Redesigning a nanobody against a hemerythrin-like protein

The target is a hemerythrin-like domain-containing protein from Bacteroidota.

Target sequence: MQKDAPAYKGLPTGLEEKAAYASNFYEEDLVTHFAEEEKILKMVVGIQPALDVLIEAIFNEHQELHSLFKLINENPDLAVHLNETGKKLEDHVRKEERELFPMIQESCTEEMMIAIDKSLSAK

Starting nanobody, numbered sequentially along the chain: QVQLQESGGGLEQAGDSLRLSCAASGLLFRLFDMGWFRQAPGKEREFVAYISSSGSTTYYTNSVKGRFTISRDNAKNTVYLQMNSLKPEDTAVYYCARGLLMRYLGGFGPDAYWGQGTQVTVSS

None of these binders has been made or tested; their structures and binding effects are all computed predictions.

1. Problem: Is the S56R/L101H/Y104G/F108E variant a stronger or weaker binder than the starting design? Solution: Weaker, by prediction, so the start remains the reference until a variant beats it. Binder Leu101 lies against target Phe25, Leu30, His33 and Val93; histidine keeps only Val93. Binder Tyr104 nestles among target Tyr21, Ala22, Phe25, Phe69 and Leu89, a patch that glycine merely grazes. The binder shifts, and the lost hydrophobic packing probably outweighs Arg56's new hydrogen bond to the backbone of target Glu28.

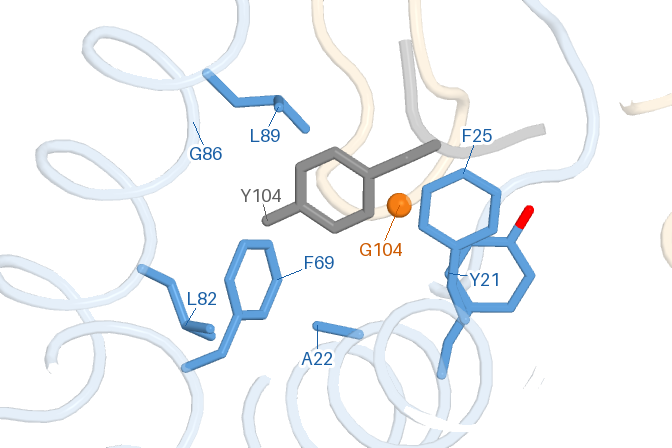
Y104G, with the old side chain gray, the new residue orange, and target residues including Tyr21, Phe25 and Phe69 blue. These views use one predicted model apiece and draw its polar contacts as dashes; the text follows the consensus of the predictions, so the two can differ.

2. Problem: Does R103F bind more tightly or more loosely than the reference? Solution: Far more loosely, the prediction says, with no reliable placement on the target. Binder Arg103 forms a salt bridge with target Asp29 and a hydrogen bond with Asn24. Phenylalanine can supply neither, which likely explains the loss.

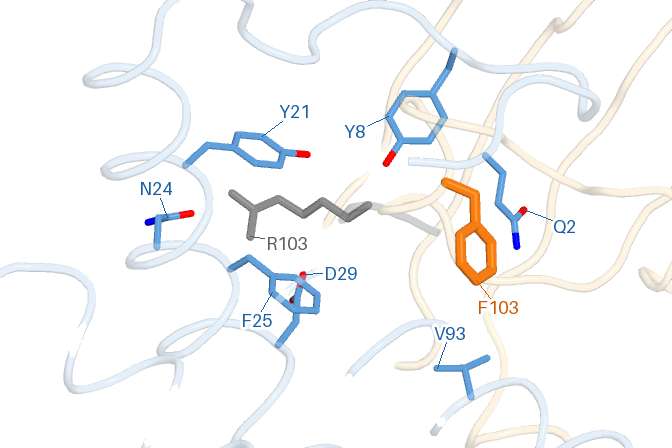
R103F laid onto the reference pose, near target Tyr21, Asn24, Phe25 and Asp29.

3. Problem: How does Y104N/L105W change affinity for the target? Solution: It is predicted to lower it. The binder's small, polar Asn104 keeps target Leu89 but loses the aromatic cluster. Trp105 adds target Arg94 to leucine's contacts with Glu90 and Val93, apparently too little to compensate.

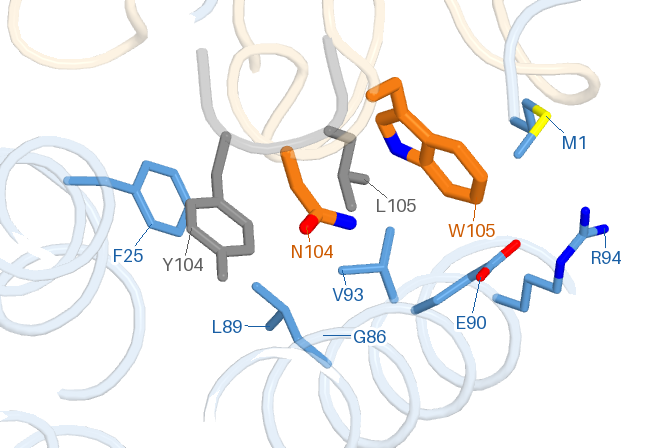
Y104N/L105W with target Phe25, Leu89, Glu90, Val93 and Arg94.

4. Problem: Is L28V/R30Y a stronger or weaker binder than the reference? Solution: Much weaker, as modelled, and no dependable complex emerges. In the reference, binder Leu28 sits among target Ile40, Phe101, Met113 and Ile116, while Arg30 rests on target Leu120 and Ser121. Valine may be too short, or tyrosine too rigid; their effects cannot be separated here.

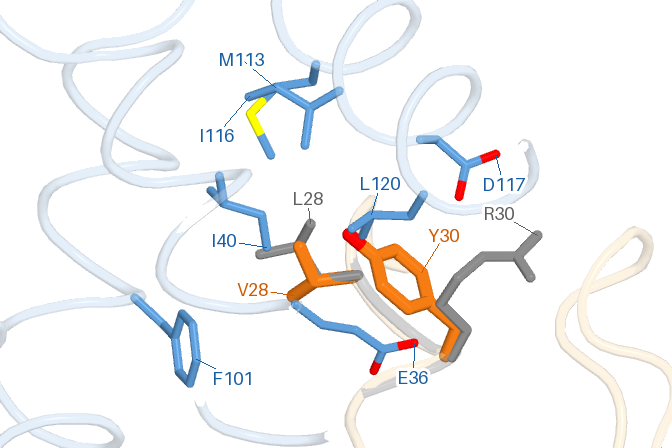
L28V/R30Y laid onto the reference pose, near target Ile40, Phe101, Met113 and Leu120.

5. Problem: Does Y50R/L101I/F108W/G109P hold the target more tightly or more loosely? Solution: More loosely, by prediction. Binder Ile101 trades target Leu30 for Leu89, and Arg50 replaces ring packing on target Tyr8 with a hydrogen bond. Trp108 and Pro109 gain target Ala5 and Arg94, respectively. Elsewhere, binder Leu28, Phe32 and Leu105 lose hydrophobic contacts, suggesting a poorer overall fit.

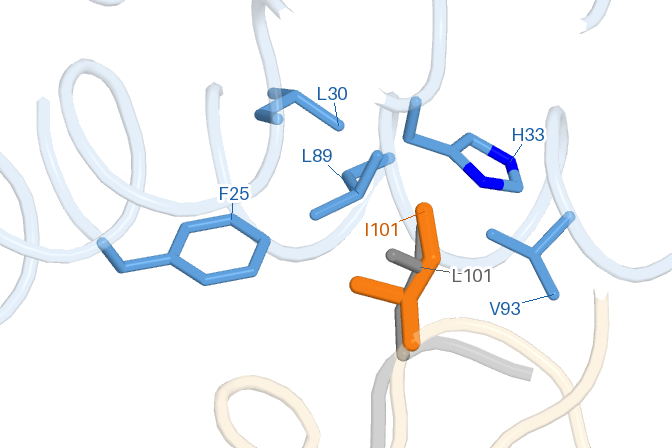
L101I with target Phe25, Leu30, His33, Leu89 and Val93.

6. Problem: How does L28F/M102W change affinity? Solution: Predicted affinity falls sharply. Binder Met102 makes a backbone hydrogen bond to target Tyr8; tryptophan instead reaches target Ala22, Phe69 and Leu89, the patch that binder Tyr104 uses in the reference. Phe28 keeps target Ile40 and Phe101 but loses Met113 and Ile116. The binder moves, perhaps to accommodate the added bulk.

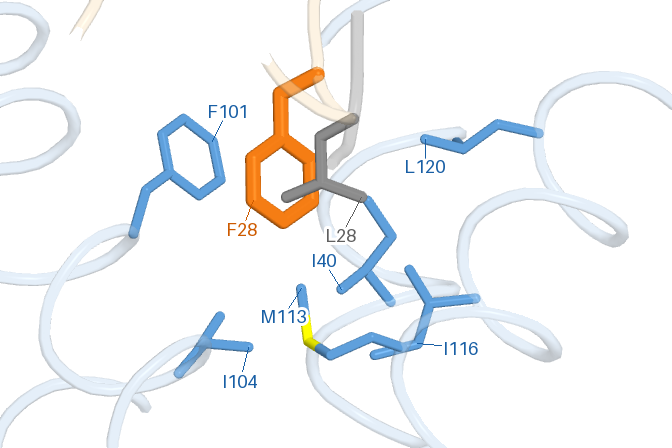
L28F with target Ile40, Phe101, Met113 and Ile116.

7. Problem: Is L31Q/G99L/L105I/D111I stronger or weaker than the reference? Solution: Far weaker in the prediction, which finds no convincing binding mode. Glutamine puts a polar group where binder Leu31 meets target Ile40 and Phe101, and Ile111 cannot keep aspartate's salt bridge to target Arg98. Either could hurt, as could extra bulk at binder position 99 or altered branching at 105.

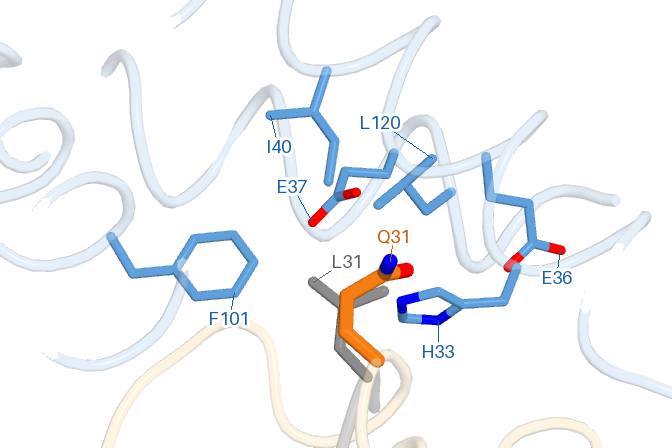
L31Q with target Glu36, Ile40 and Phe101.

8. Problem: Does G107D bind more tightly or more loosely? Solution: Neither; it is predicted to bind about as well, and the reference stays. Binder Gly107 only brushes target Pro6, Ala7 and Tyr8, and aspartate finds no lasting partner. Binder Phe37 and Phe47 lose their contacts with this target loop, apparently at little cost.

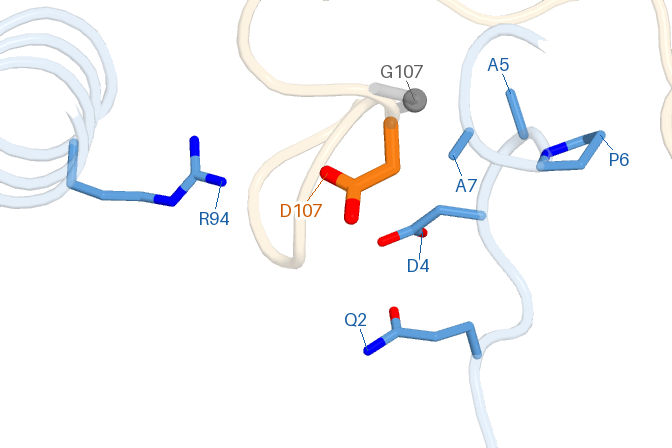
G107D with target Ala5, Pro6 and Ala7.

9. Problem: How does Y104L/F108E change affinity? Solution: It is expected to lower it. Binder Leu104 retains target Tyr21, Phe25 and Leu89 but misses Ala22 and Phe69, suggesting that this site rewards reach as well as hydrophobicity. Glu108 loses phenylalanine's faint contact with target Ala5 and Pro6 and may share the blame.

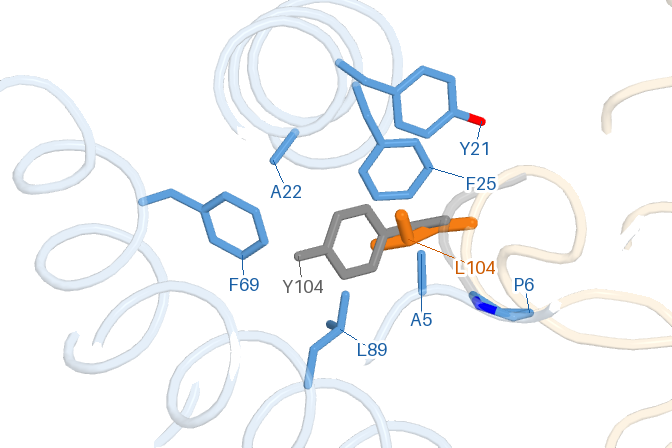
Y104L with target Tyr21, Ala22, Phe25, Phe69 and Leu89.

10. Problem: Is L101V a stronger or weaker binder? Solution: Weaker, as computed. Binder Val101 still touches target Phe25 and Val93 but no longer reaches Leu30 or His33. As this is the only change, the shorter side chain probably leaves the site underfilled.

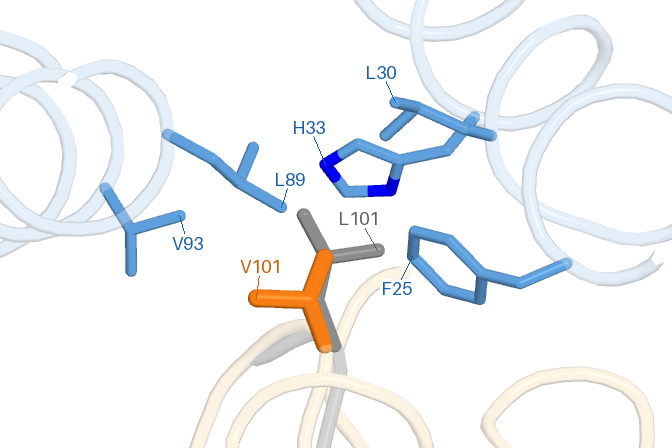
L101V with target Phe25, Leu30, His33 and Val93.

11. Problem: Does L31F bind more tightly or more loosely? Solution: Neither; predicted binding is about level, and the change is not kept. Binder Phe31 preserves leucine's contacts with target Glu36, Ile40 and Phe101 and adds His33 and Glu37. These new neighbours are polar and may offer the ring little reward.

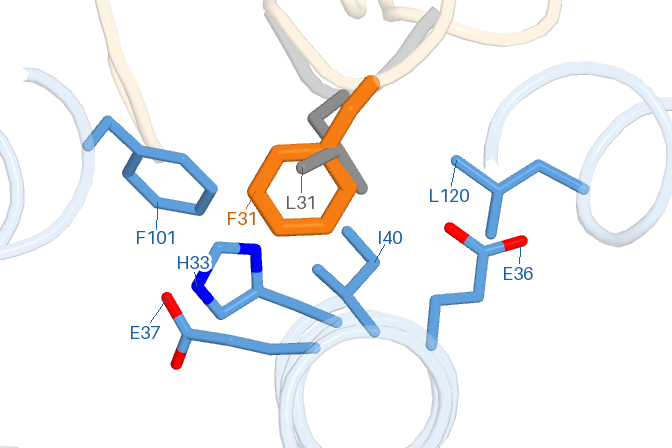
L31F with target His33, Glu36, Glu37, Ile40 and Phe101.

12. Problem: How does F32Y/G107D change affinity? Solution: It raises predicted affinity, and this variant becomes the reference. Binder Tyr32 lies against target Phe101 as phenylalanine does, while Asp107 again lacks a steady partner. Binder Leu31 gains target Glu37, and binder Leu101 gains target Leu89. Since G107D alone is neutral, F32Y likely drives the gain, alone or with Asp107, though its own contacts do not show why.

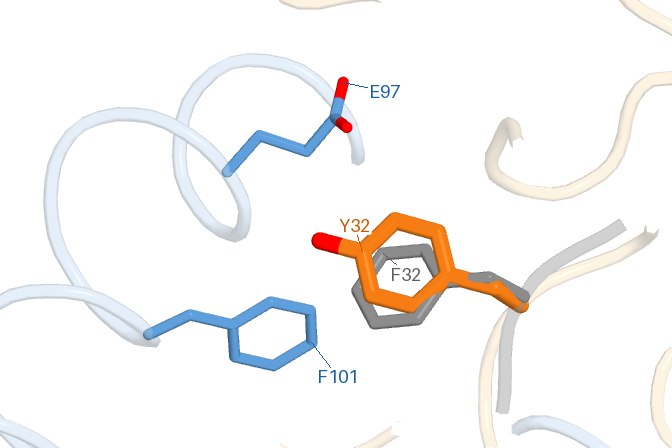
F32Y with target Glu97 and Phe101.

13. Problem: Is L28P/Y32R stronger or weaker than the new reference? Solution: Far weaker by prediction, with no trustworthy docking. Binder Leu28 and Tyr32 both lean on target Phe101 in the reference. Proline may distort their loop, CDR1, while arginine replaces an aromatic ring with a charge beside a hydrophobic surface.

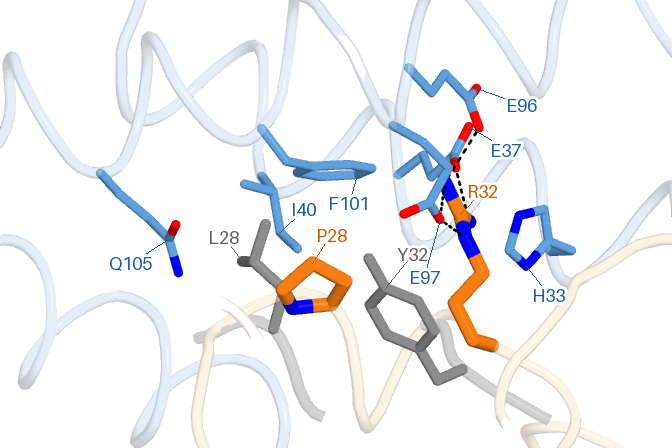
L28P/Y32R with target Ile40, Glu97 and Phe101.

14. Problem: Does L100R bind more tightly or more loosely? Solution: Much more loosely, as modelled. Binder Leu100 touches target Val93, Glu97 and Phe101; arginine gives up Val93 and forms salt bridges with target Glu37 and Glu96. Binder Tyr32 also slips off target Phe101. The new ion pairs may not repay the lost packing and the cost of stripping water from a charge.

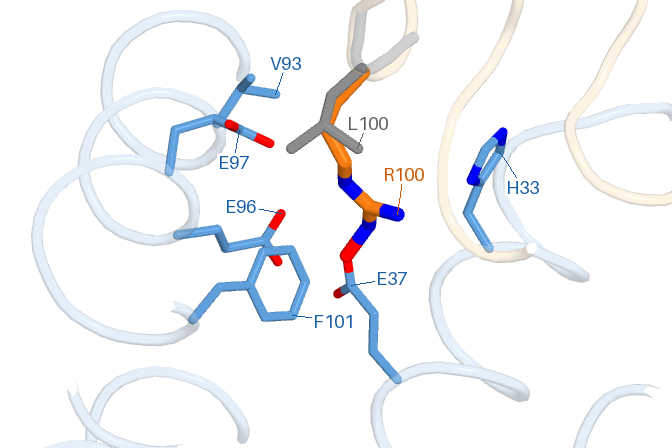
L100R with target Glu37, Val93, Glu96, Glu97 and Phe101.

15. Problem: How does L101P/Y104G change affinity? Solution: Computed affinity drops steeply, and the binder's position becomes uncertain. Both changes remove side chains that cover target Phe25 and Leu89. Proline's constraint and glycine's flexibility may also disturb the shape of the binder's CDR3 loop.

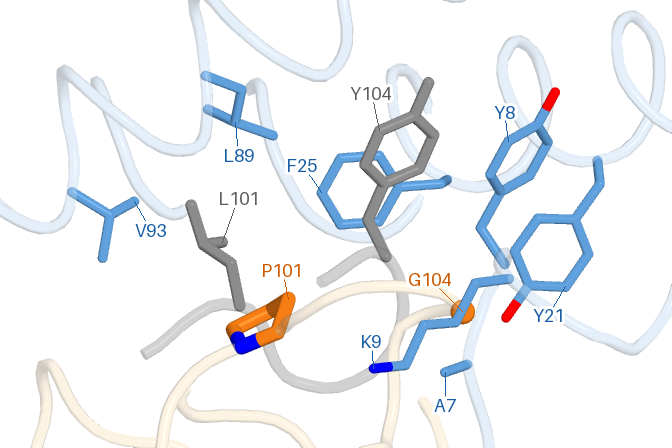
L101P/Y104G laid onto the reference pose, near target Tyr21, Phe25, Leu89 and Val93.

16. Problem: Is R30S/R103F/Y104F/G106P a stronger or weaker binder? Solution: Far weaker, by prediction. The binder shifts: Phe103 loses arginine's bonds to target Asn24 and Asp29, Phe104 rests only on target Tyr21, and Ser30 loses a hydrogen bond to the backbone of target Asp117. Pro106 gains target Thr13. R103F is very damaging alone, so this says little about the need for binder Tyr104's hydroxyl.

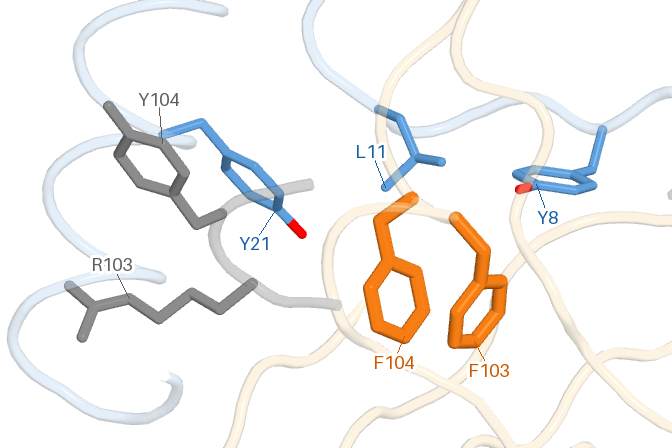
R103F/Y104F with the reference binder laid onto the new pose, near target Tyr8, Leu11 and Tyr21.

17. Problem: Does L101F bind more tightly or more loosely? Solution: More tightly, as predicted by the model, and it becomes the reference. Binder Phe101 keeps leucine's contacts with target Phe25, Leu30, His33 and Leu89 and also reaches Val93. The larger ring probably fills this mostly hydrophobic site better, consistent with the loss on shrinking to valine.

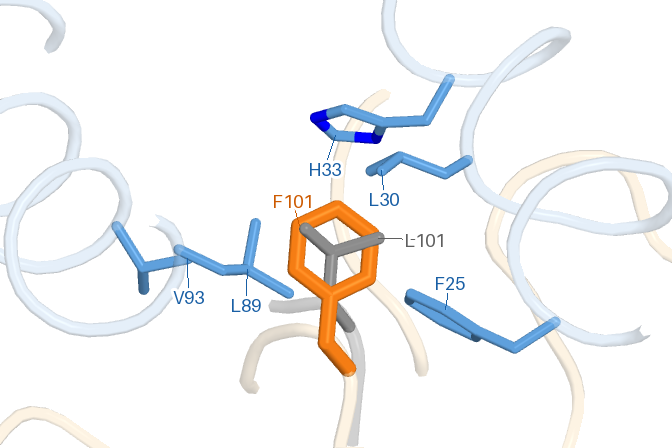
L101F with target Phe25, Leu30, His33, Leu89 and Val93.

18. Problem: How does Y59D/L100R/F108D/G109D change affinity? Solution: It raises predicted affinity, and all four changes are kept. Binder Asp109 forms a salt bridge with target Arg94 where glycine has no partner, Asp59 adds a hydrogen bond to the packing on target Tyr8, and position 108 still makes no steady contact. Binder Arg100 pairs with target Glu96 and Glu97, hydrogen bonds to His33, and this time retains Val93. Given its poor showing in variant 14, arginine may depend on the new aspartates or on binder Phe101; no single change can take the credit.

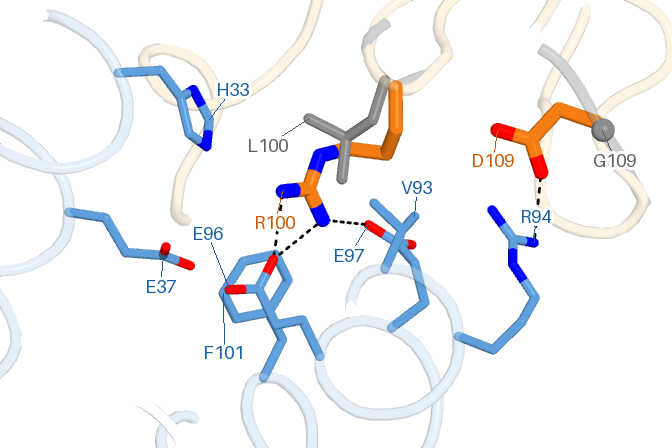
L100R/G109D with target His33, Val93, Arg94, Glu96 and Glu97.

The best design is variant 18, which carries F32Y/Y59D/L100R/L101F/G107D/F108D/G109D and is predicted to bind far better than the start, with a confidently modelled interface.

Final sequence: QVQLQESGGGLEQAGDSLRLSCAASGLLFRLYDMGWFRQAPGKEREFVAYISSSGSTTDYTNSVKGRFTISRDNAKNTVYLQMNSLKPEDTAVYYCARGRFMRYLGDDDPDAYWGQGTQVTVSS

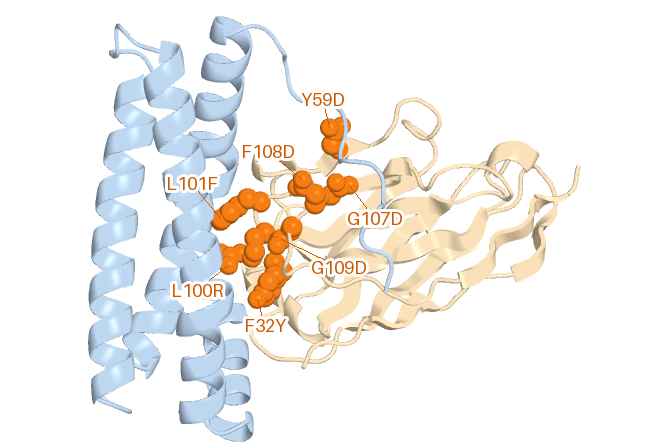
The final complex, with the target pale blue, the binder pale orange, and side chains that differ from the start as orange spheres.

The predictions favor a binder whose CDR3 covers the hydrophobic surface around target Phe25 and Leu89 with large rings, phenylalanine at 101 and tyrosine at 104, while Arg103 engages target Asn24 and Asp29. In CDR1, they favor leucine at 28, leucine or phenylalanine at 31, and tyrosine at 32, gathered around target Phe101. Matching charges complete the interface: binder Asp109 and Asp111 face target Arg94, Asp111 also meets target Arg98, and binder Arg30 pairs with target Glu36 and Asp117. Binder Arg100 against target Glu96 and Glu97 is supported only in the final combination. The predictions argue against shortening binder residue 101 or swapping Arg103 for phenylalanine and, on evidence from combined changes only, against shrinking Tyr104, replacing Leu28 or putting tryptophan at 102.